# Interface variants of an antibody Fv against a helix-turn-helix regulator

## The starting interface

The starting design was an antibody Fv modelled against the helices and an intervening loop of a helix-turn-helix transcriptional regulator from Eubacteriales. All structures were computed, and every binding outcome was predicted from them rather than measured. Residues are numbered sequentially along each chain, not by an antibody scheme.

Target sequence: MPISYKKLFVLMQEKGLTTYRIRKESILSQSTLQNLRRGDNVSTEAIATLCRILHCQPGDIMEYVDD

Starting design: VH: QVQLQESGPGLVKPSQTLSLTCSFSGFSLSTTFLGVGWIRQPSGKGLEWLAYIEYQGTKIYNPSLKSRLTISKDTSKNQVSLKITSVTAADTAVYFCARNMGPNFEYWGQGTLVTVSS VL: DIQMTQSTSSLSASVGDRVTITCRASQRIYFALAWYQQKPGKAVKLLIYYTEYLYSGVPSRFSGSGSGTDYTLTISSLQQEDFATYFCQQQDDGPLTFGQGTKLEIK

This is the structural model for those sequences.
Amino acid sequence: MPISYKKLFVLMQEKGLTTYRIRKESILSQSTLQNLRRGDNVSTEAIATLCRILHCQPGDIMEYVDD
Amino acid sequence: QVQLQESGPGLVKPSQTLSLTCSFSGFSLSTTFLGVGWIRQPSGKGLEWLAYIEYQGTKIYNPSLKSRLTISKDTSKNQVSLKITSVTAADTAVYFCARNMGPNFEYWGQGTLVTVSS
Amino acid sequence: DIQMTQSTSSLSASVGDRVTITCRASQRIYFALAWYQQKPGKAVKLLIYYTEYLYSGVPSRFSGSGSGTDYTLTISSLQQEDFATYFCQQQDDGPLTFGQGTKLEIK
Repeated sequence: MPISYKKLFVLMQEKGLTTYRIRKESILSQSTLQNLRRGDNVSTEAIATLCRILHCQPGDIMEYVDD
Repeated sequence: QVQLQESGPGLVKPSQTLSLTCSFSGFSLSTTFLGVGWIRQPSGKGLEWLAYIEYQGTKIYNPSLKSRLTISKDTSKNQVSLKITSVTAADTAVYFCARNMGPNFEYWGQGTLVTVSS
Repeated sequence: DIQMTQSTSSLSASVGDRVTITCRASQRIYFALAWYQQKPGKAVKLLIYYTEYLYSGVPSRFSGSGSGTDYTLTISSLQQEDFATYFCQQQDDGPLTFGQGTKLEIK
């Protein structure tokens, strides 16, 4: 998986954006959240939404991972 | 220095409303991502999360207790309050307030004992 | 609700020992787990969040690991000040829930 979202999930825990909150506030679809967990494709709109809420840049939530 | 202190009635009769206040210093709830929450510990038992309130006023409650809980803040006084209605002996516990960043409770008060008894 | 089980309620060890405390979730929690230390007469301390990240000021002898439903807190060389009760907390979904605690006693 060439893109890792581990940085996202660490930042979410640090800033309080939990799975419960995403569902209750309809921040992302559940399928988008699953894609992030698996490292599958997500839209740049989803990335922008996360960056706005977490007050960060895309590079703070994703990174390219060598095999 | 971040400090939090709980205050409460000590003794409450069954069916009454328990009111708790958290007074804090060393931070403000106007700070992005910060919150203050409440956790309780019945004697000899584990910790039970009750609620937290965040900088923008968002309130997050334990769903099993939500119908009985009200959390509020007074940002100008650096205070957060919790009310629990219709108390029973099961609500006897040490009550802690803590500064949280999301689900992480970083700094805790020393706790205040509340006993529900006739 | 996600239930957190700490199968050992009390554990005895000596200074210098390597100690492992376990925590099991009733469902997958995707690394969203924290550890707390409670000592009598002292404020509760956050030790670890997101399974493995040490909170600021926590000694490096503390470490966390795990995945799926099974998580551990390890103290690599037990110190006298580590005598305490340790709680895990899941942070993934539903109400935030804690394990019932593991009391670490020094032999």

Light-chain Y49, Y50 and Y53 together covered target F9, V10, Q13 and E14, while light-chain Y30 lay against target R37. Heavy-chain F33, M101 and P103 packed around target E14, K15 and T18, with F33 also reaching target L54 and H55. Salt bridges joined heavy-chain E54 to target R21, and light-chain E52, D92 and D93 to target K6, R37 and R23, respectively. This Fv served as the initial working design.

## CDR-H3 beside the target loop

The heavy-chain G102Q variant's predicted affinity for the target was far lower than that of the working design. G102, in CDR-H3, had only grazed target K15 and G16, and the variant could not be placed with confidence. The site may have lacked room for glutamine, or the loop may have needed a backbone conformation that favors glycine.

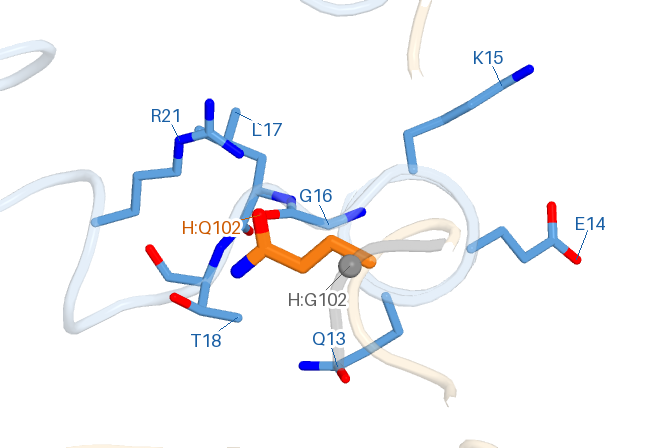
Heavy-chain G102Q is overlaid on the earlier pose near target K15, G16 and T18, with the old residue gray, the new one orange and the target's residues blue. Each close-up shows one of several predicted models, with close polar atoms joined by dashes; the discussion ignores those that don't recur across predictions.

In the heavy-chain G102S variant, predicted recognition of the target was poorer. Again no reliable pose emerged. The smaller penalty for serine than for glutamine was consistent with limited space beside target K15 and G16, and glycine was retained.

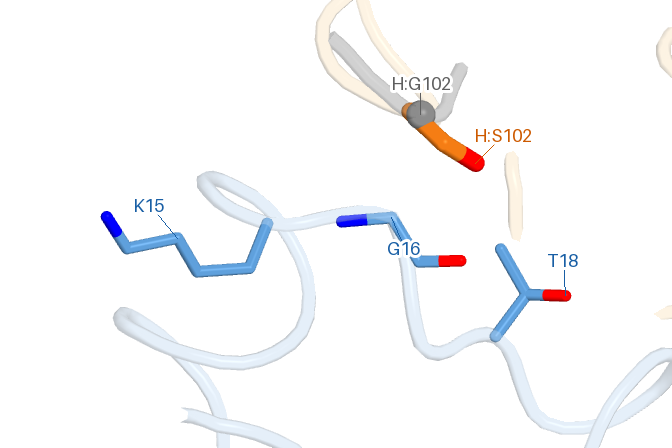
Heavy-chain G102S is overlaid on the earlier pose beside target K15, G16 and T18.

## Light-chain contacts and CDR-H1

All told, the light-chain Y30N variant was predicted to bind more weakly. Y30, in CDR-L1, had rested against target R37, and the variant's placement was uncertain. An aromatic ring offers arginine a broad surface, which the short asparagine probably could not replace.

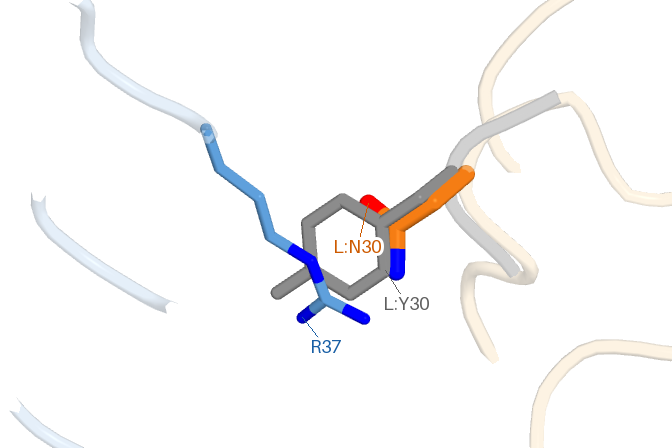
Light-chain Y30N is shown with target R37.

The computed affinity of the heavy-chain F33G + light-chain Q91G variant was lower than that of the working design. F33, in CDR-H1, had contacted target K15, L54 and H55, whereas Q91, in CDR-L3, had only brushed target Q13 and T18. With both side chains removed together and no dependable pose, the loss could not be assigned to either mutation.

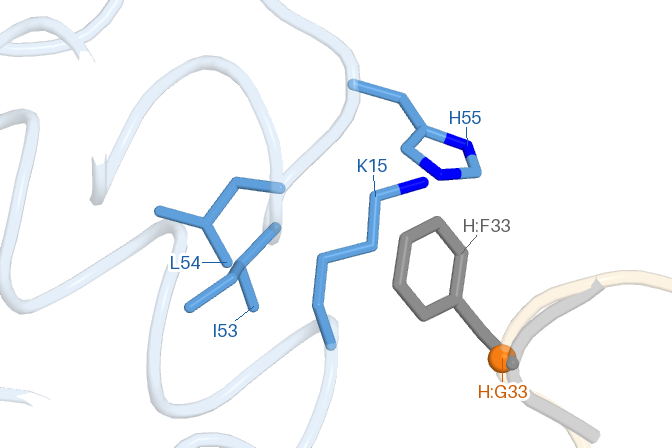
Heavy-chain F33G is overlaid on the earlier pose near target K15, I53, L54 and H55.

In the light-chain D92G variant, modelled recognition was essentially intact. D92, in CDR-L3, had made a hydrogen bond to target T19 and a salt bridge to target R37, whereas glycine scarcely reached R37. Neighboring light-chain D93 gained a salt bridge to that arginine, which may have compensated. The mutation was not carried forward.

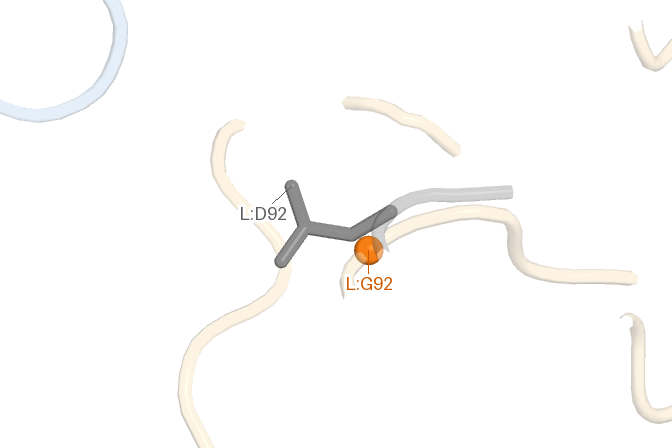
Light-chain D92G is shown with the old binder overlaid on the new pose.

Overall, the light-chain Y49L variant was expected to bind far more weakly. This framework tyrosine had both packed against target E14 and hydrogen-bonded to it. The variant had no trustworthy pose, but leucine lacks both the ring and the hydroxyl, suggesting that one or both mattered greatly.

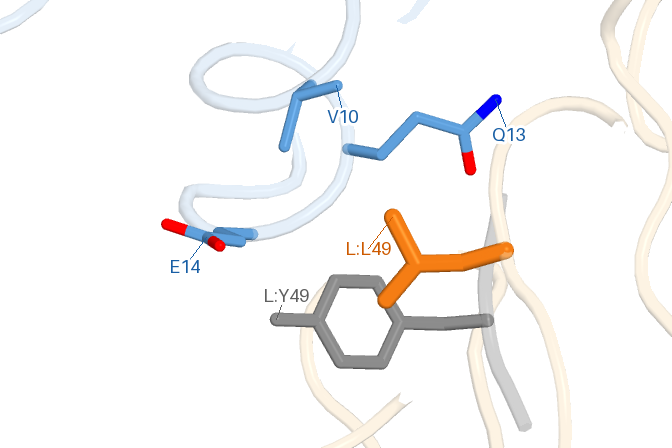
Light-chain Y49L is shown with target V10, Q13 and E14.

The light-chain D93S variant's predicted affinity fell below that of the working design. D93, in CDR-L3, had formed a salt bridge with target R23, which neutral serine cannot do. Loss of that pairing was a plausible cause, although the variant's own contacts could not be established.

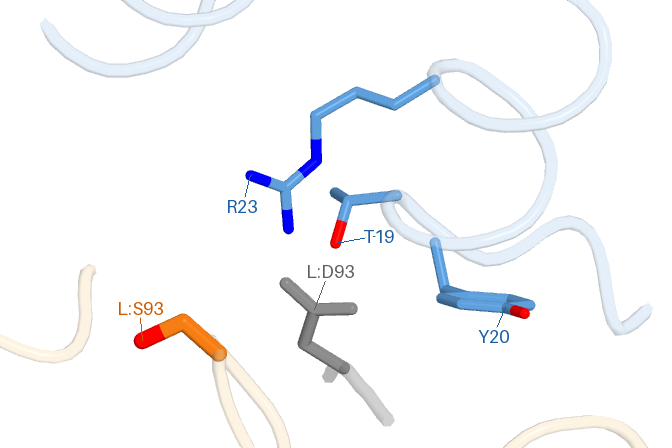
Light-chain D93S is shown with target T19, Y20 and R23.

In the heavy-chain F33L + light-chain Y50T variant, computed recognition was poorer. The mutations removed one ring from target K15, L54 and H55 and another, in CDR-L2, from target F9, V10 and Q13. Reduced packing may have been responsible, but the pose was uncertain and neither mutation was tested alone.

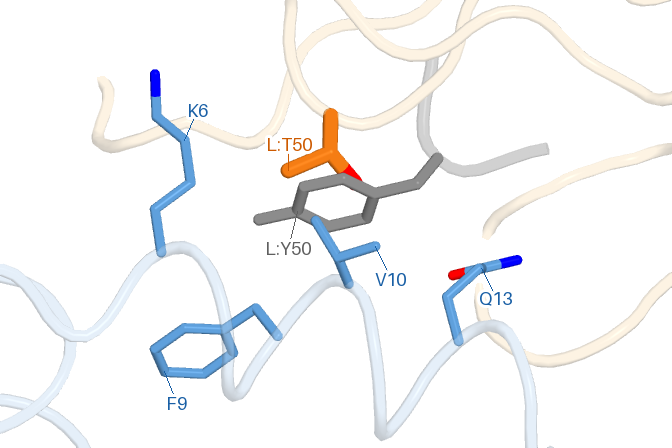
Light-chain Y50T is shown with target K6, F9, V10 and Q13.

All told, the light-chain Y30E variant bound more weakly in the prediction. Glutamate could in principle pair with target R37, on which the tyrosine had rested, but no convincing pose was obtained. Together with Y30N, this suggested that aromatic surface served the position better than polarity or complementary charge.

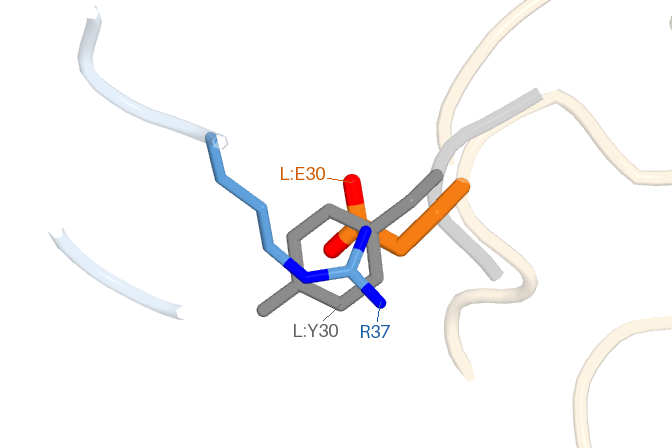
Light-chain Y30E is shown with target R37.

The light-chain Y53F variant's modelled affinity was lower than that of the working design. Y53, in CDR-L2, had lain against target V10, and the variant could not be positioned reliably. Phenylalanine keeps the ring, and no hydrogen bond to the target had been seen for the hydroxyl, so the contacts did not explain the result.

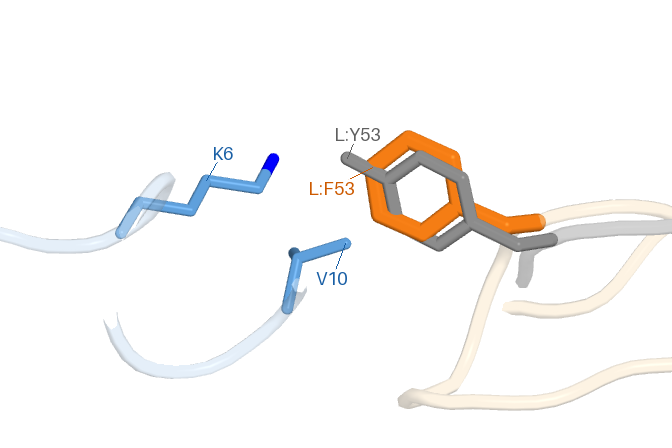
Light-chain Y53F is shown with target K6 and V10.

## CDR-H3 and CDR-L2 along the target helices

In the heavy-chain M101R variant, predicted recognition was far better. M101, in CDR-H3, had packed against target E14 and K15; arginine kept both contacts and extended to target G16. Its greater reach, or its positive charge near E14 and the end of the helix, may have helped, although no salt bridge was seen. This variant became the working design.

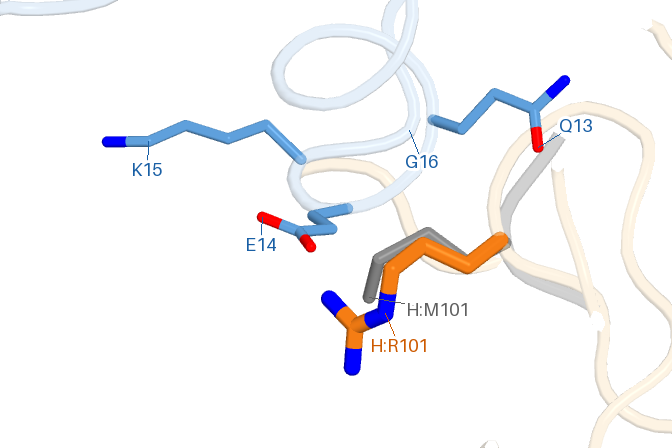
Heavy-chain M101R is shown with target Q13, E14, K15 and G16, the old binder overlaid on the new pose.

On balance, the light-chain E52Q variant was predicted to bind more weakly than the new working design. The salt bridge from this CDR-L2 position to target K6 became a hydrogen bond. Because glutamine is close to glutamate in size, the loss pointed to the negative charge, and E52 was retained.

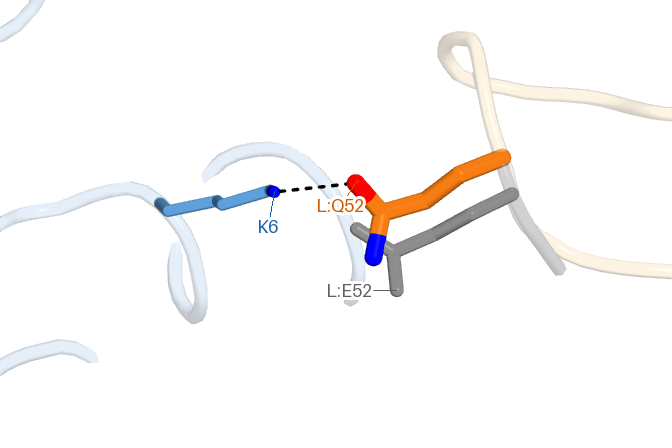
Light-chain E52Q is shown with target K6.

The heavy-chain P103Y variant's computed affinity was far higher than that of the working design. In that design, P103 of CDR-H3 lay against target Q13. Tyrosine instead packed against target T18 and hydrogen-bonded to target T19 and the backbone of target Y20. These contacts at the start of a helix apparently outweighed the loss of packing between heavy-chain R101 and target E14. The mutation was carried forward alongside M101R.

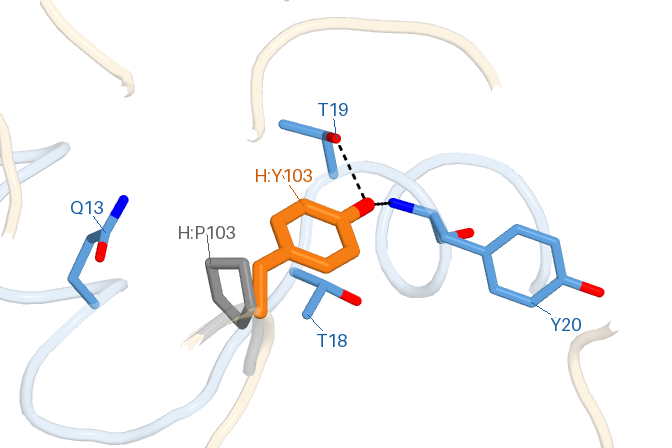
Heavy-chain P103Y is shown with target Q13, T18, T19 and Y20.

## CDR-H1 and CDR-H2

In the heavy-chain F33G + T58D variant, modelled recognition was better. F33 had by then been resting against target K15 and G16, which glycine only skimmed. In CDR-H2, T58 had contacted target K24, whereas aspartate formed salt bridges with target R21 and K24, hydrogen-bonded to target Y20, and packed against Y20 and K24. Elsewhere, heavy-chain R101 traded packing against target K15 for E14, and light-chain Y30 and E52 gained packing against target R38 and K6, respectively.

An acid facing this basic patch was a plausible source of the gain, but neither mutation was tested alone. Both entered the working design.

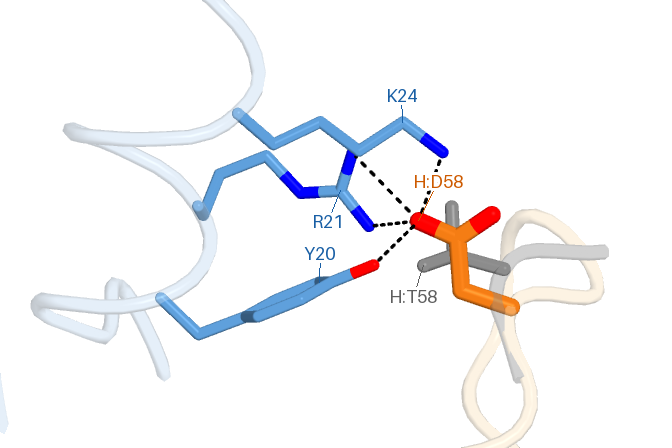
Heavy-chain T58D is shown with target Y20, R21 and K24.

## Tyrosines in CDR-H3 and CDR-L1

All told, the heavy-chain Y103Q variant was expected to bind more weakly. Glutamine made only marginal contact with target Q13 and T18 and lacked the hydrogen bonds to target T19 and Y20. Other contacts also shifted: light-chain Y50 and Q91 lost interactions with target Q13, while heavy-chain N104 gained packing there. A flexible amide seemingly could not match the reach of the rigid ring and its hydroxyl, and Y103 was kept.

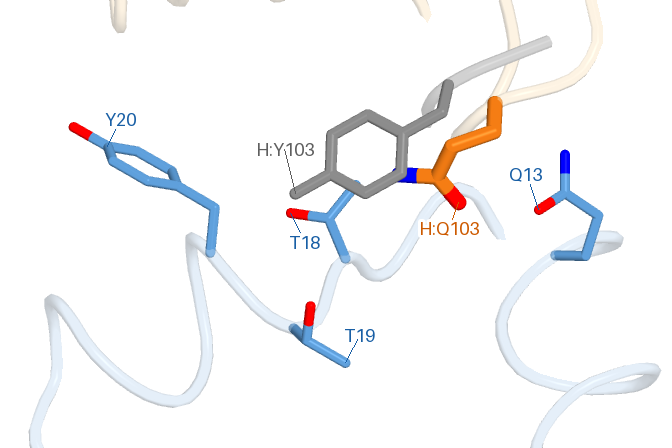
Heavy-chain Y103Q is shown with target Q13, T18, T19 and Y20.

When light-chain Y30E was made in the updated working design, predicted affinity was lower. Tyrosine had packed against target R37 and R38, whereas glutamate hardly met R37, and light-chain E52 also lost its packing against target K6. As before, opposite charge appeared to be a poor substitute for the ring.

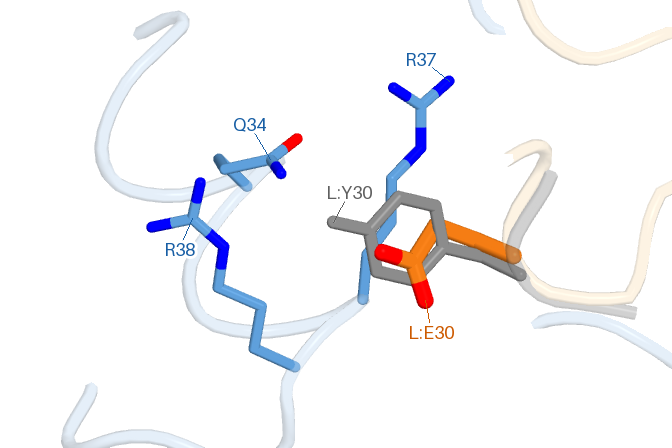
Light-chain Y30E is shown with target Q34, R37 and R38.

## The whole interface

The best design of the series carried heavy-chain F33G + T58D + M101R + P103Y, with the light chain unchanged. Its predicted binding was far better than that of the starting design, and its interface was modelled with confidence.

Final design: VH: QVQLQESGPGLVKPSQTLSLTCSFSGFSLSTTGLGVGWIRQPSGKGLEWLAYIEYQGDKIYNPSLKSRLTISKDTSKNQVSLKITSVTAADTAVYFCARNRGYNFEYWGQGTLVTVSS VL: DIQMTQSTSSLSASVGDRVTITCRASQRIYFALAWYQQKPGKAVKLLIYYTEYLYSGVPSRFSGSGSGTDYTLTISSLQQEDFATYFCQQQDDGPLTFGQGTKLEIK

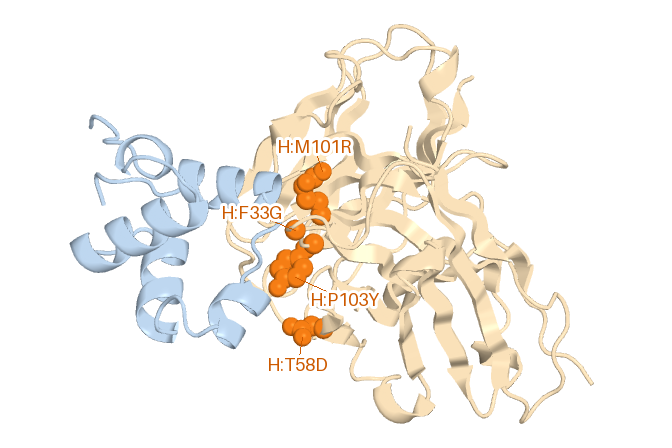
The final complex is shown with the target pale blue, the binder pale orange and the side chains that differ from the start as orange spheres.

In the heavy chain, the predictions most clearly favored arginine at 101, against target E14, and tyrosine at 103, reaching target T18, T19 and Y20, with glycine between them. Heavy-chain E54 and D58 supplied acids for the patch formed by target R21 and K24, although D58 was assessed only together with heavy-chain G33.

In the light chain, the predictions favored tyrosine at 49 against target E14, at 53 against target K6 and V10, and at 30 against target R37 and R38. Light-chain Y50 covered the target helix from K6 to Q13, but its contribution was never isolated. Acids were preferred at light-chain 52, opposite target K6, and at 93, although D93 was tested only in the starting design and was not among the main final contacts. Light-chain 92 tolerated glycine in the starting design.

The predictions argued against adding a side chain at heavy-chain 102, neutralizing light-chain E52 or D93, or replacing the interface tyrosines, even with phenylalanine at light-chain 53 or with an acid facing the target's arginines at light-chain 30.